User: The target is a bacterial extradiol dioxygenase, possibly a single domain of it.

Target sequence: MITGVHSLIYSTRPEKDRNFLLNILKLPNVDVGNGRLIFGLPPSEISIHSSTKNNIQEIYFMCEDINHFIKEMAKLKIMCSPIKDQGWGIISKLTLPGGGKISIYQPRHARPPQMKIKTSSKKKAVSKSKNSAIHKK

Starting minibinder: GKTRRLLRQIFKIAEEILKKAKDPETREEAENILDDIADYADDDDGFFDDDDESTIAFLEVVLDKLEDKLEEVKDDDRRERRER

Co-folded model of the target and the binder:
């Protein structure tokens, strides 16, 4: 069974884009070695759209108030395209500091319930912890 | 109107950046911003509408970024001439 989604954004200036996620969006994160950060995201969803071609995947960020989001980005001189109301959401294209683009929208559609997150607790390998003997009595 | 004034300022500053910048990254950034404007204008029937607050906000951010970039290009040009 699947337990999550790991999304990739390819960038020609990845340090700038990581800084955006870290310091501007303030996403939770973990360093998996040598400053490589994996970022956590708010609750996410996936949908299937018809197309003449397979193998197209896109990432859209969502926000509660697109106008407020754009105003905050403008204070930081981050370009957001004029808004467009697509019926299902009010969308803008944000130019990441590294030069790429990502769409962000305020949804107008119903959102699915969140899947229960199964937390795999790793047993602490306490070096001197004795396991209690299992007694069949 | 205001949209056309912002566009005139933007194109003038971008042209000066492209004329003065020596480094390919700076030239590419300016060209990409101009391409974005063209793309968004093509996708948005109301792009030139002076009452569209989101278009005005977008163009104001573009202008601000390009003004900063032009200043950076001018500073680099002065430094290169001194170091000769």
């Amino acid at each position: 069974m699947i337990t999550g989604v790991h999304s990739l954004i390819y960038s020609t200036r990845p340090e700038k884009d990581r800084n955006f996620l870290l310091n501007i969006l303030k996403l939770p994160n973990v360093d998996v070695g040598n400053g490589r950060l994996i970022f956590g995201l708010p609750p996410s969803e996936i949908s299937i759209h018809s197309s003449t071609k397979n193998n197209i995947q896109e990432i859209y960020f969502m926000c509660e108030d697109i106008n407020h989001f754009i105003k905050e980005m403008a204070k930081l001189k981050i370009m957001c395209s004029p808004i467009k109301d697509q019926g299902w959401g009010i969308i803008s294209k944000l130019t990441l500091p590294g030069g790429g683009k990502i769409s962000i929208y305020q949804p107008r559609h119903a959102r699915p319930p969140q899947m229960k997150i199964k937390t795999s607790s790793k047993k602490k390998a306490v070096s001197k912890s004795k396991n209690s003997a299992i007694h069949k009595k | 109107g205001k949209t056309r004034r912002l566009l005139r300022q933007i194109f003038k500053i971008a042209e000066e950046i492209l004329k003065k910048a020596k480094d390919p990254e700076t030239r590419e950034e300016a060209e990409n911003i101009l391409d974005d404007i063209a793309d968004y204008a093509d996708d948005d029937d109301g792009f030139f509408d002076d009452d569209d607050e989101s278009t005005i906000a977008f163009l104001e951010v573009v202008l601000d970024k390009l003004e900063d970039k032009l200043e950076e290009v001018k500073d680099d040009d002065r430094r290169e001439r001194r170091e000769r």

Reply: All structures and binding effects here are computed estimates that experiments would have to confirm.

User: Can you tell me whether aspartate in place of the binder's Glu25, alanine in place of Asp36 and aspartate in place of Lys65 improve or worsen binding?

Reply: They worsen predicted binding greatly, leaving no reliable pose. Glu25 and Asp36 normally form salt bridges with target Arg13 and Lys101, while Lys65 lies against target Lys77 and Met79. Alanine cannot pair charges, which may contribute.

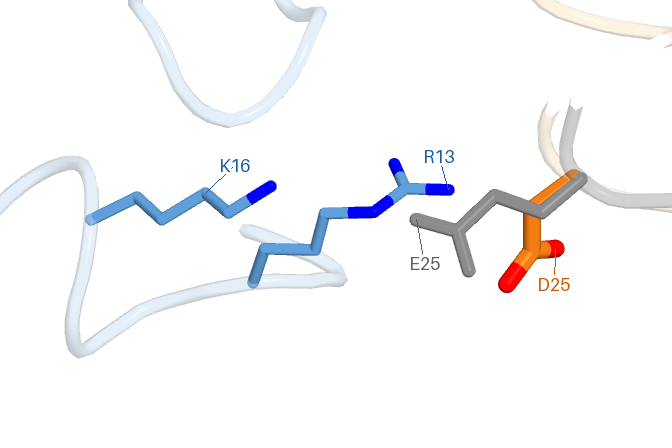
Aspartate replacing Glu25 near target Arg13 and Lys16, overlaid on the parent's pose, with old side chains gray, new orange and target residues blue. These views use one predicted model apiece and draw its polar contacts as dashes; only those that persist from model to model count as bonds in the text.

User: True or false: glutamate in place of Val61, asparagine in place of Val62 and tryptophan in place of Lys65 weaken binding.

Reply: True, predicted binding is far weaker, with no dependable placement. All three original residues, on helix 3, touch target Met79, whose greasy side chain probably disfavors polar neighbors.

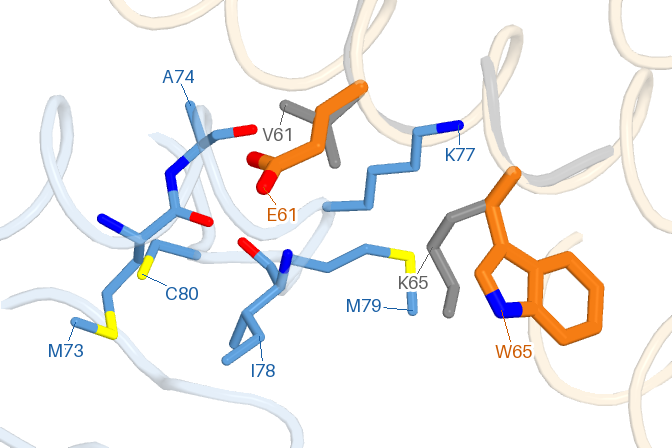
Glu61 and Trp65 overlaid near target Ala74, Lys77 and Met79.

User: Relative to the parent sequence, is the mutant with glycine in place of Glu25, tyrosine in place of Phe47 and phenylalanine in place of Ser54 tighter or looser?

Reply: Far looser in the model, and its position is uncertain. Phe47 originally touches target Pro82, and Ser54 hydrogen-bonds to target Ile83's backbone, where a large ring may not fit.

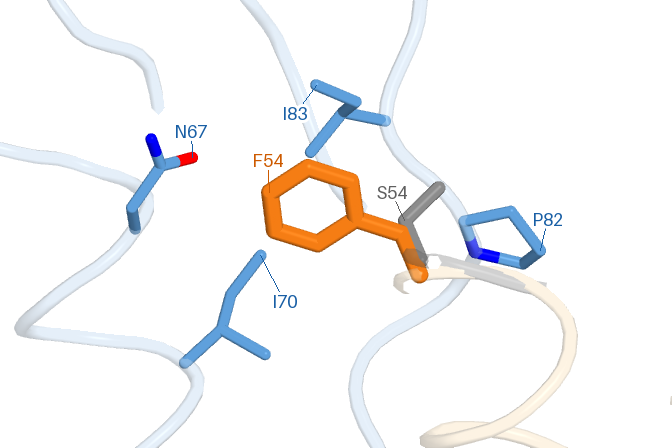
Phenylalanine replacing Ser54 near target Ile70, Pro82 and Ile83.

User: Say whether arginine in place of Asp44, proline in place of Val62 and arginine in place of Lys65 hurt or help.

Reply: They hurt predicted binding. Arg44 gains a hydrogen bond to target Ile83's backbone, but Arg65 and Ile33 lose target Met79, and Tyr40 leaves target Pro82. Pro62 still touches Met79, yet may distort helix 3.

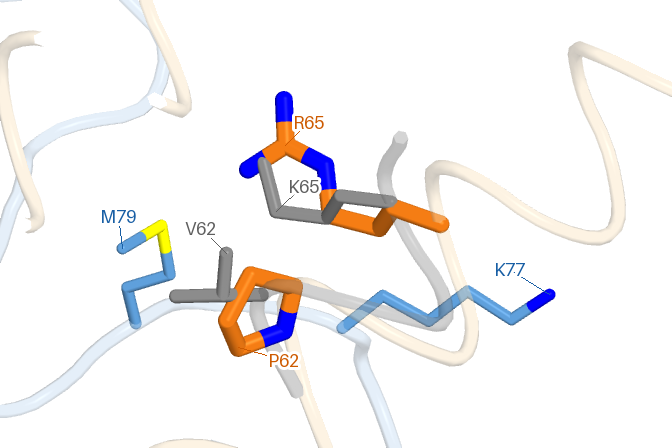
Arg65 and Pro62 with target Lys77 and Met79.

User: What's the verdict on phenylalanine in place of Glu25, glutamate in place of Ser54, aspartate in place of Phe58 and valine in place of Asp68?

Reply: Very unfavorable for predicted binding, with no convincing pose. Aspartate likely cannot replace Phe58's ring against target Ser81 and Pro82, and valine cannot keep Asp68's salt bridge to target Lys77.

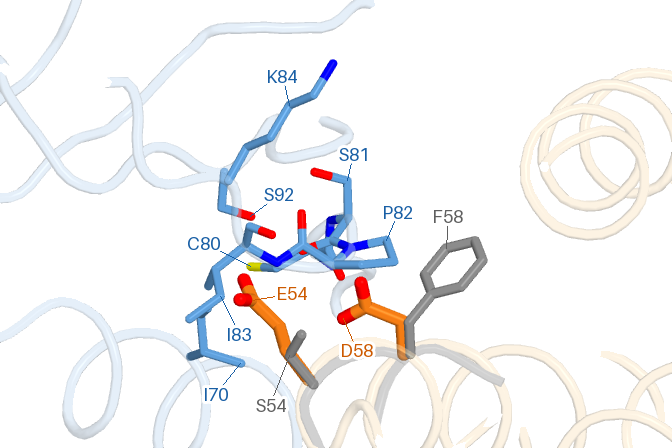
Asp58 and Glu54 overlaid near target Ser81, Pro82 and Ile83.

User: Do aspartate in place of Glu25 and alanine in place of Phe47 improve or worsen binding?

Reply: They improve predicted binding, and this becomes the parent sequence. The shorter Asp25 only grazes target Arg13, so that salt bridge seems dispensable. Ala47, in a loop, leaves target Pro82, while binder Phe48 and Thr55 take up contact there, perhaps fitting better.

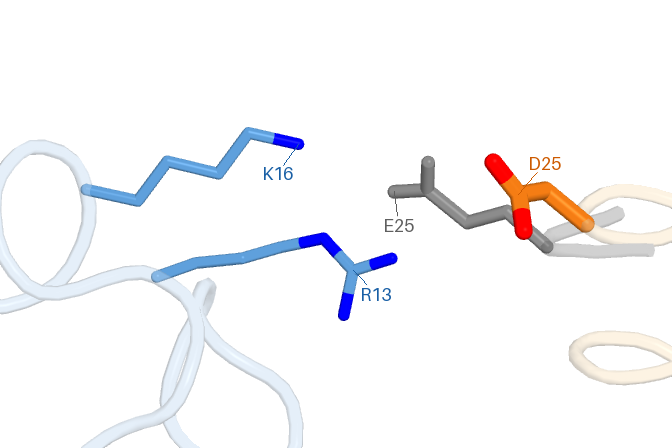
Aspartate replacing Glu25 near target Arg13 and Lys16.

User: True or false: asparagine in place of Asp25, tyrosine in place of Asp36, isoleucine in place of Asp52 and glutamate in place of Phe58 weaken binding.

Reply: True, predicted binding falls steeply and no clear pose emerges. Asp25 and Asp52 have only marginal contacts, so losing Asp36's salt bridge and Phe58's ring seems the likelier cause.

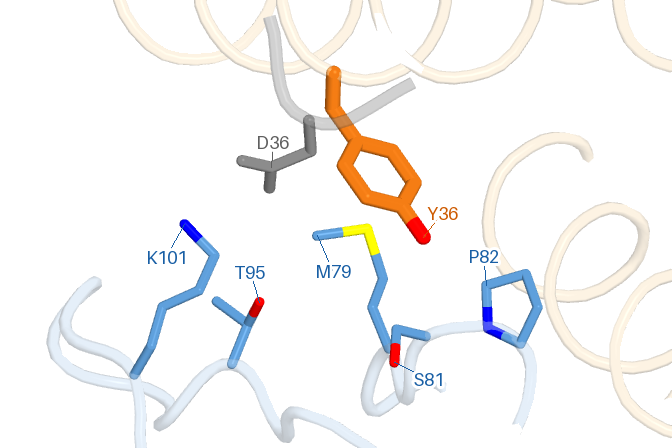
Tyr36 overlaid near target Thr95 and Lys101.

User: Is binding tighter or looser with leucine in place of Ile33, isoleucine in place of Tyr40, histidine in place of Phe58 and serine in place of Lys65?

Reply: Much looser by prediction, without a trustworthy pose. Ile33 and Lys65 ordinarily meet target Met79, while Tyr40 and Phe58 cover target Ser81 and Pro82. Smaller or reshaped side chains may leave gaps.

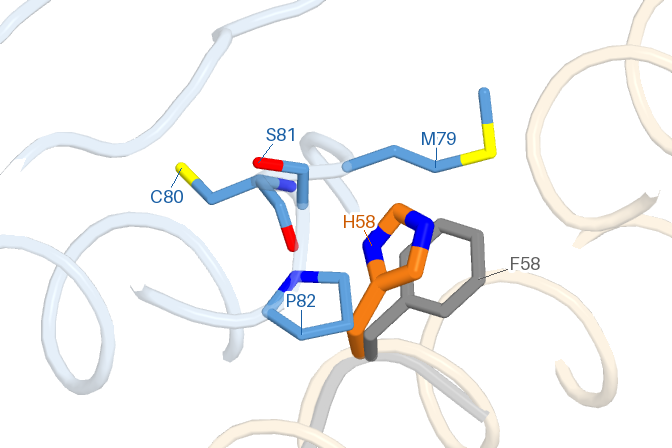
His58 overlaid near target Met79, Ser81 and Pro82.

User: Say whether glutamine in place of Glu29, threonine in place of Asp52 and glycine in place of Asp64 hurt or help.

Reply: They hurt predicted binding badly. Gly64 forfeits a salt bridge to target Lys77 and Phe48 leaves target Pro82, although Lys65 gains a hydrogen bond to Lys77's backbone. Neither Gln29 nor Thr52 holds a contact.

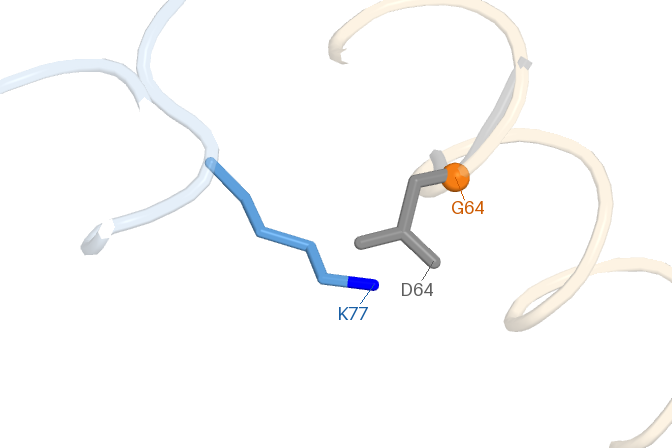
Glycine replacing Asp64 beside target Lys77.

User: What's the verdict on arginine in place of Asp35, valine in place of Thr55, alanine in place of Val61 and glycine in place of Asp64?

Reply: Favorable: predicted binding improves, and all four carry forward. Val55 keeps target Pro82, possibly suiting its nonpolar ring better. Ala61 retains target Ala74, Lys77 and Met79, while Arg35 makes no lasting contact. Binder Asp68 now also rests against Lys77, and Asp64's bridge appears expendable.

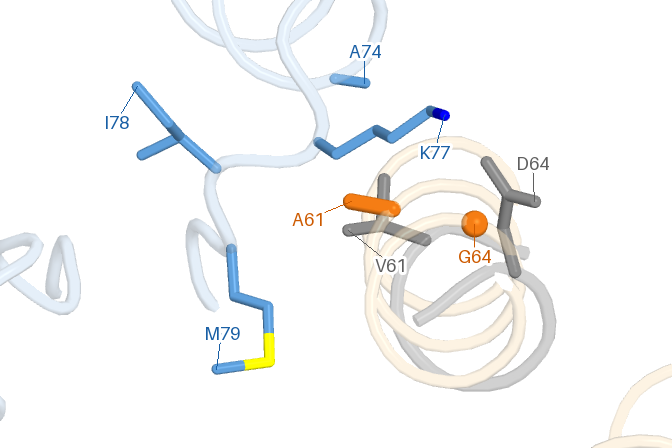
Ala61 and Gly64 near target Ala74, Lys77 and Met79.

User: Can you tell me whether methionine in place of Glu53, aspartate in place of Ser54, arginine in place of Ala61 and asparagine in place of Asp68 improve or worsen binding?

Reply: They worsen predicted binding sharply, leaving the pose unresolved. Glu53 and Asp68 supply salt bridges to target Lys71 and Lys77 that neutral replacements cannot, and Arg61 may crowd alanine's site.

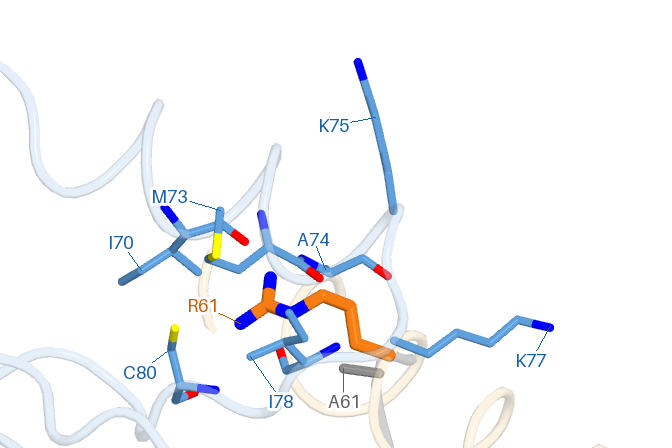
Arg61 overlaid near target Ala74 and Lys77.

User: True or false: glutamate in place of Asp36, valine in place of Ser54, tryptophan in place of Val62 and tyrosine in place of Asp68 weaken binding.

Reply: True, predicted binding is much weaker, with no credible pose. Glu36 preserves its charge, but Val54 lacks serine's hydroxyl, Tyr68 cannot form a salt bridge, and Trp62 may crowd target Met79.

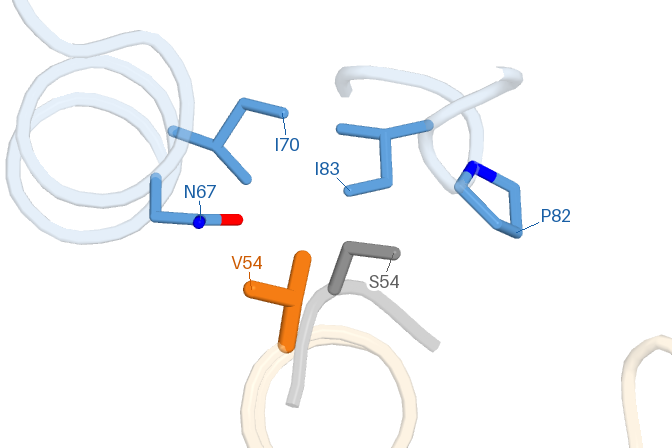
Valine replacing Ser54 near target Pro82 and Ile83.

User: Is the mutant with serine in place of Thr3, glutamate in place of Pro24 and glutamate in place of Phe48 tighter or looser?

Reply: Looser, by prediction. Only Phe48's faint contact with target Pro82 disappears, so the contacts explain little.

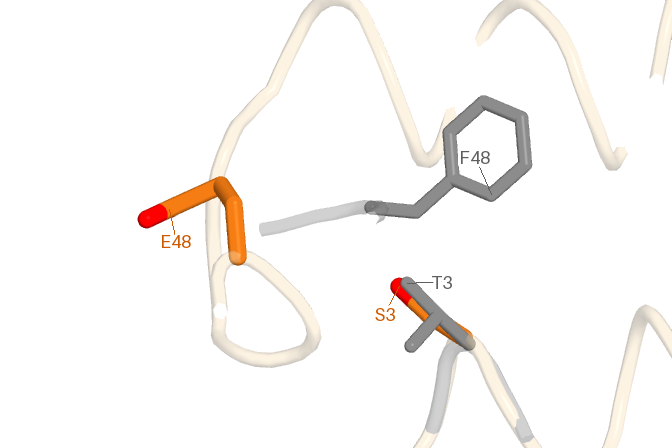
Glu48 and Ser3, with the parent overlaid and no target residue close enough to draw.

User: Say whether tyrosine in place of Asp36, methionine in place of Ala57 and aspartate in place of Lys65 hurt or help.

Reply: They hurt predicted binding severely, and placement becomes unreliable. Ala57 merely brushes target Ile70 and Ala74. As in the first mutant, both the acid facing target Lys101 and the long chain against target Met79 go, which may explain it.

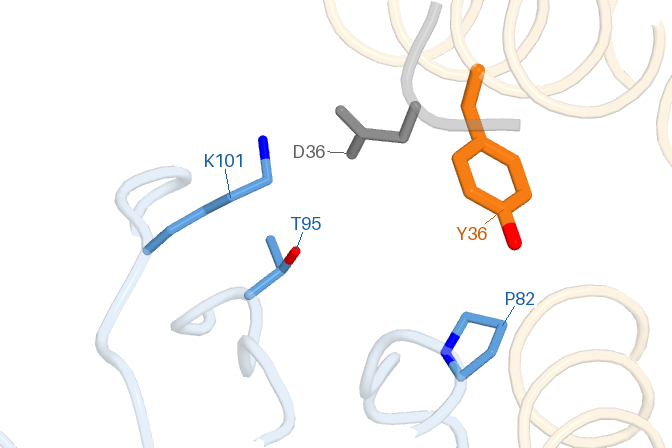
Tyr36 overlaid near target Pro82, Thr95 and Lys101.

User: What's the verdict on glutamine in place of Glu29 and serine in place of Glu60?

Reply: Neutral: predicted binding barely shifts, so the parent sequence stays. Neither glutamate has a steady contact, and Gln29 just skims target Arg13. With Gly64 also tolerated, the earlier setback involving Gln29 may reflect Thr52 or that particular combination.

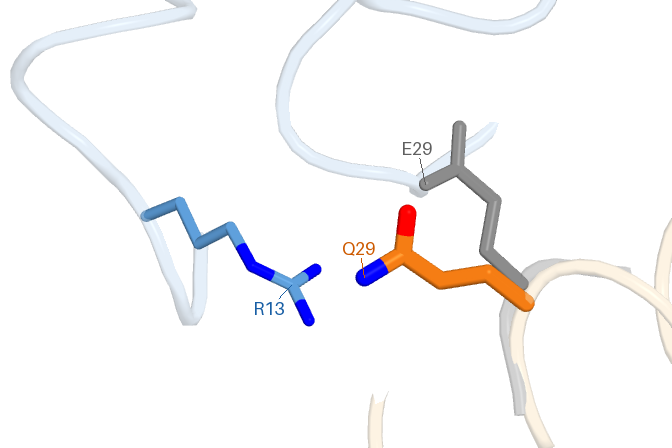
Glutamine replacing Glu29 near target Arg13.

User: Do asparagine in place of Asp44, alanine in place of Val62 and leucine in place of Asp76 improve or worsen binding?

Reply: They improve predicted binding, giving a new parent sequence. Ala62 still touches target Met79 and may fit more comfortably, while the other two stay off the interface. Tyr40 and Phe58 lose target Ser81 and Cys80 respectively, so contacts don't clearly explain the gain.

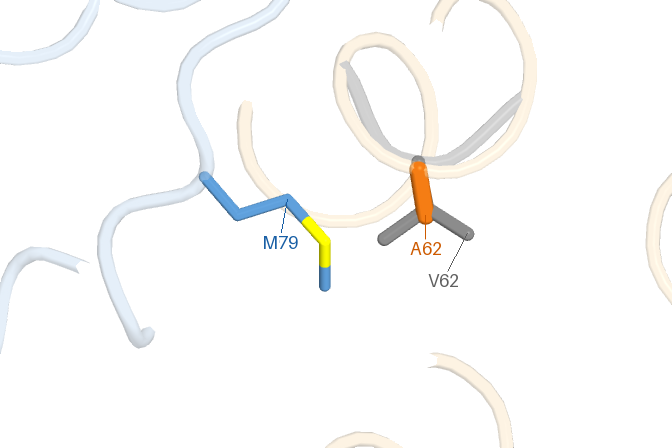
Alanine replacing Val62 beside target Met79.

User: True or false: arginine in place of Gln9 and asparagine in place of Glu83 weaken binding.

Reply: False; predicted binding is about the same, and neither is kept. Neither position steadily touches the target, before or after.

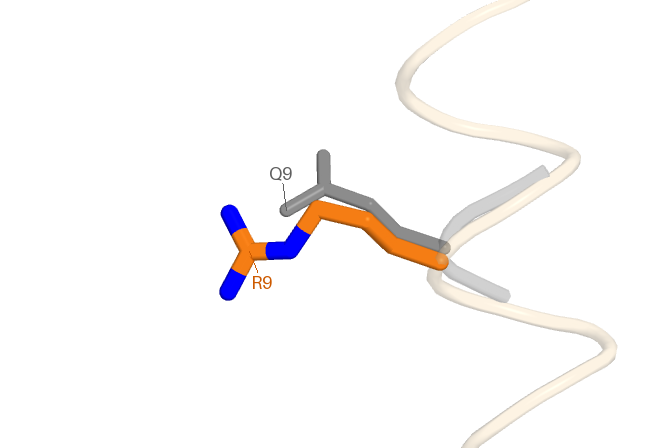
Arginine replacing Gln9, with no target residue close enough to draw.

User: Which design is best, and what does this target want?

Reply: The mutant that introduces Asn44, Ala62 and Leu76, predicted to bind far better than the start: GKTRRLLRQIFKIAEEILKKAKDPDTREEAENILRDIADYADDNDGAFDDDDESVIAFLEAALGKLEDKLEEVKDLDRRERRER

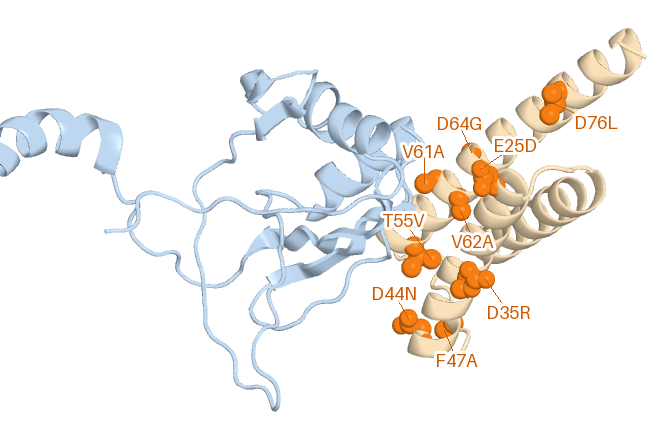
The final complex, target pale blue and binder pale orange, with side chains differing from the start as orange spheres.

The predictions favor close nonpolar packing around target Met79 and Pro82. Met79 takes binder Ile33, Phe58, small alanines at 61 and 62, and Lys65's long chain. Pro82 takes the rings of Tyr40 and Phe58, plus Val55. Beside them, small, polar Ser54 hydrogen-bonds to target Ile83's backbone, while binder Asp36, Glu53 and Asp68 pair with target Lys101, Lys71 and Lys77.

They disfavor mutants that remove those acids, replace Ser54, Phe58 or Lys65, put bulk or charge at 61, or put a bulky, polar or helix-breaking residue at 62. Since substitutions always come in groups, each preference remains an inference.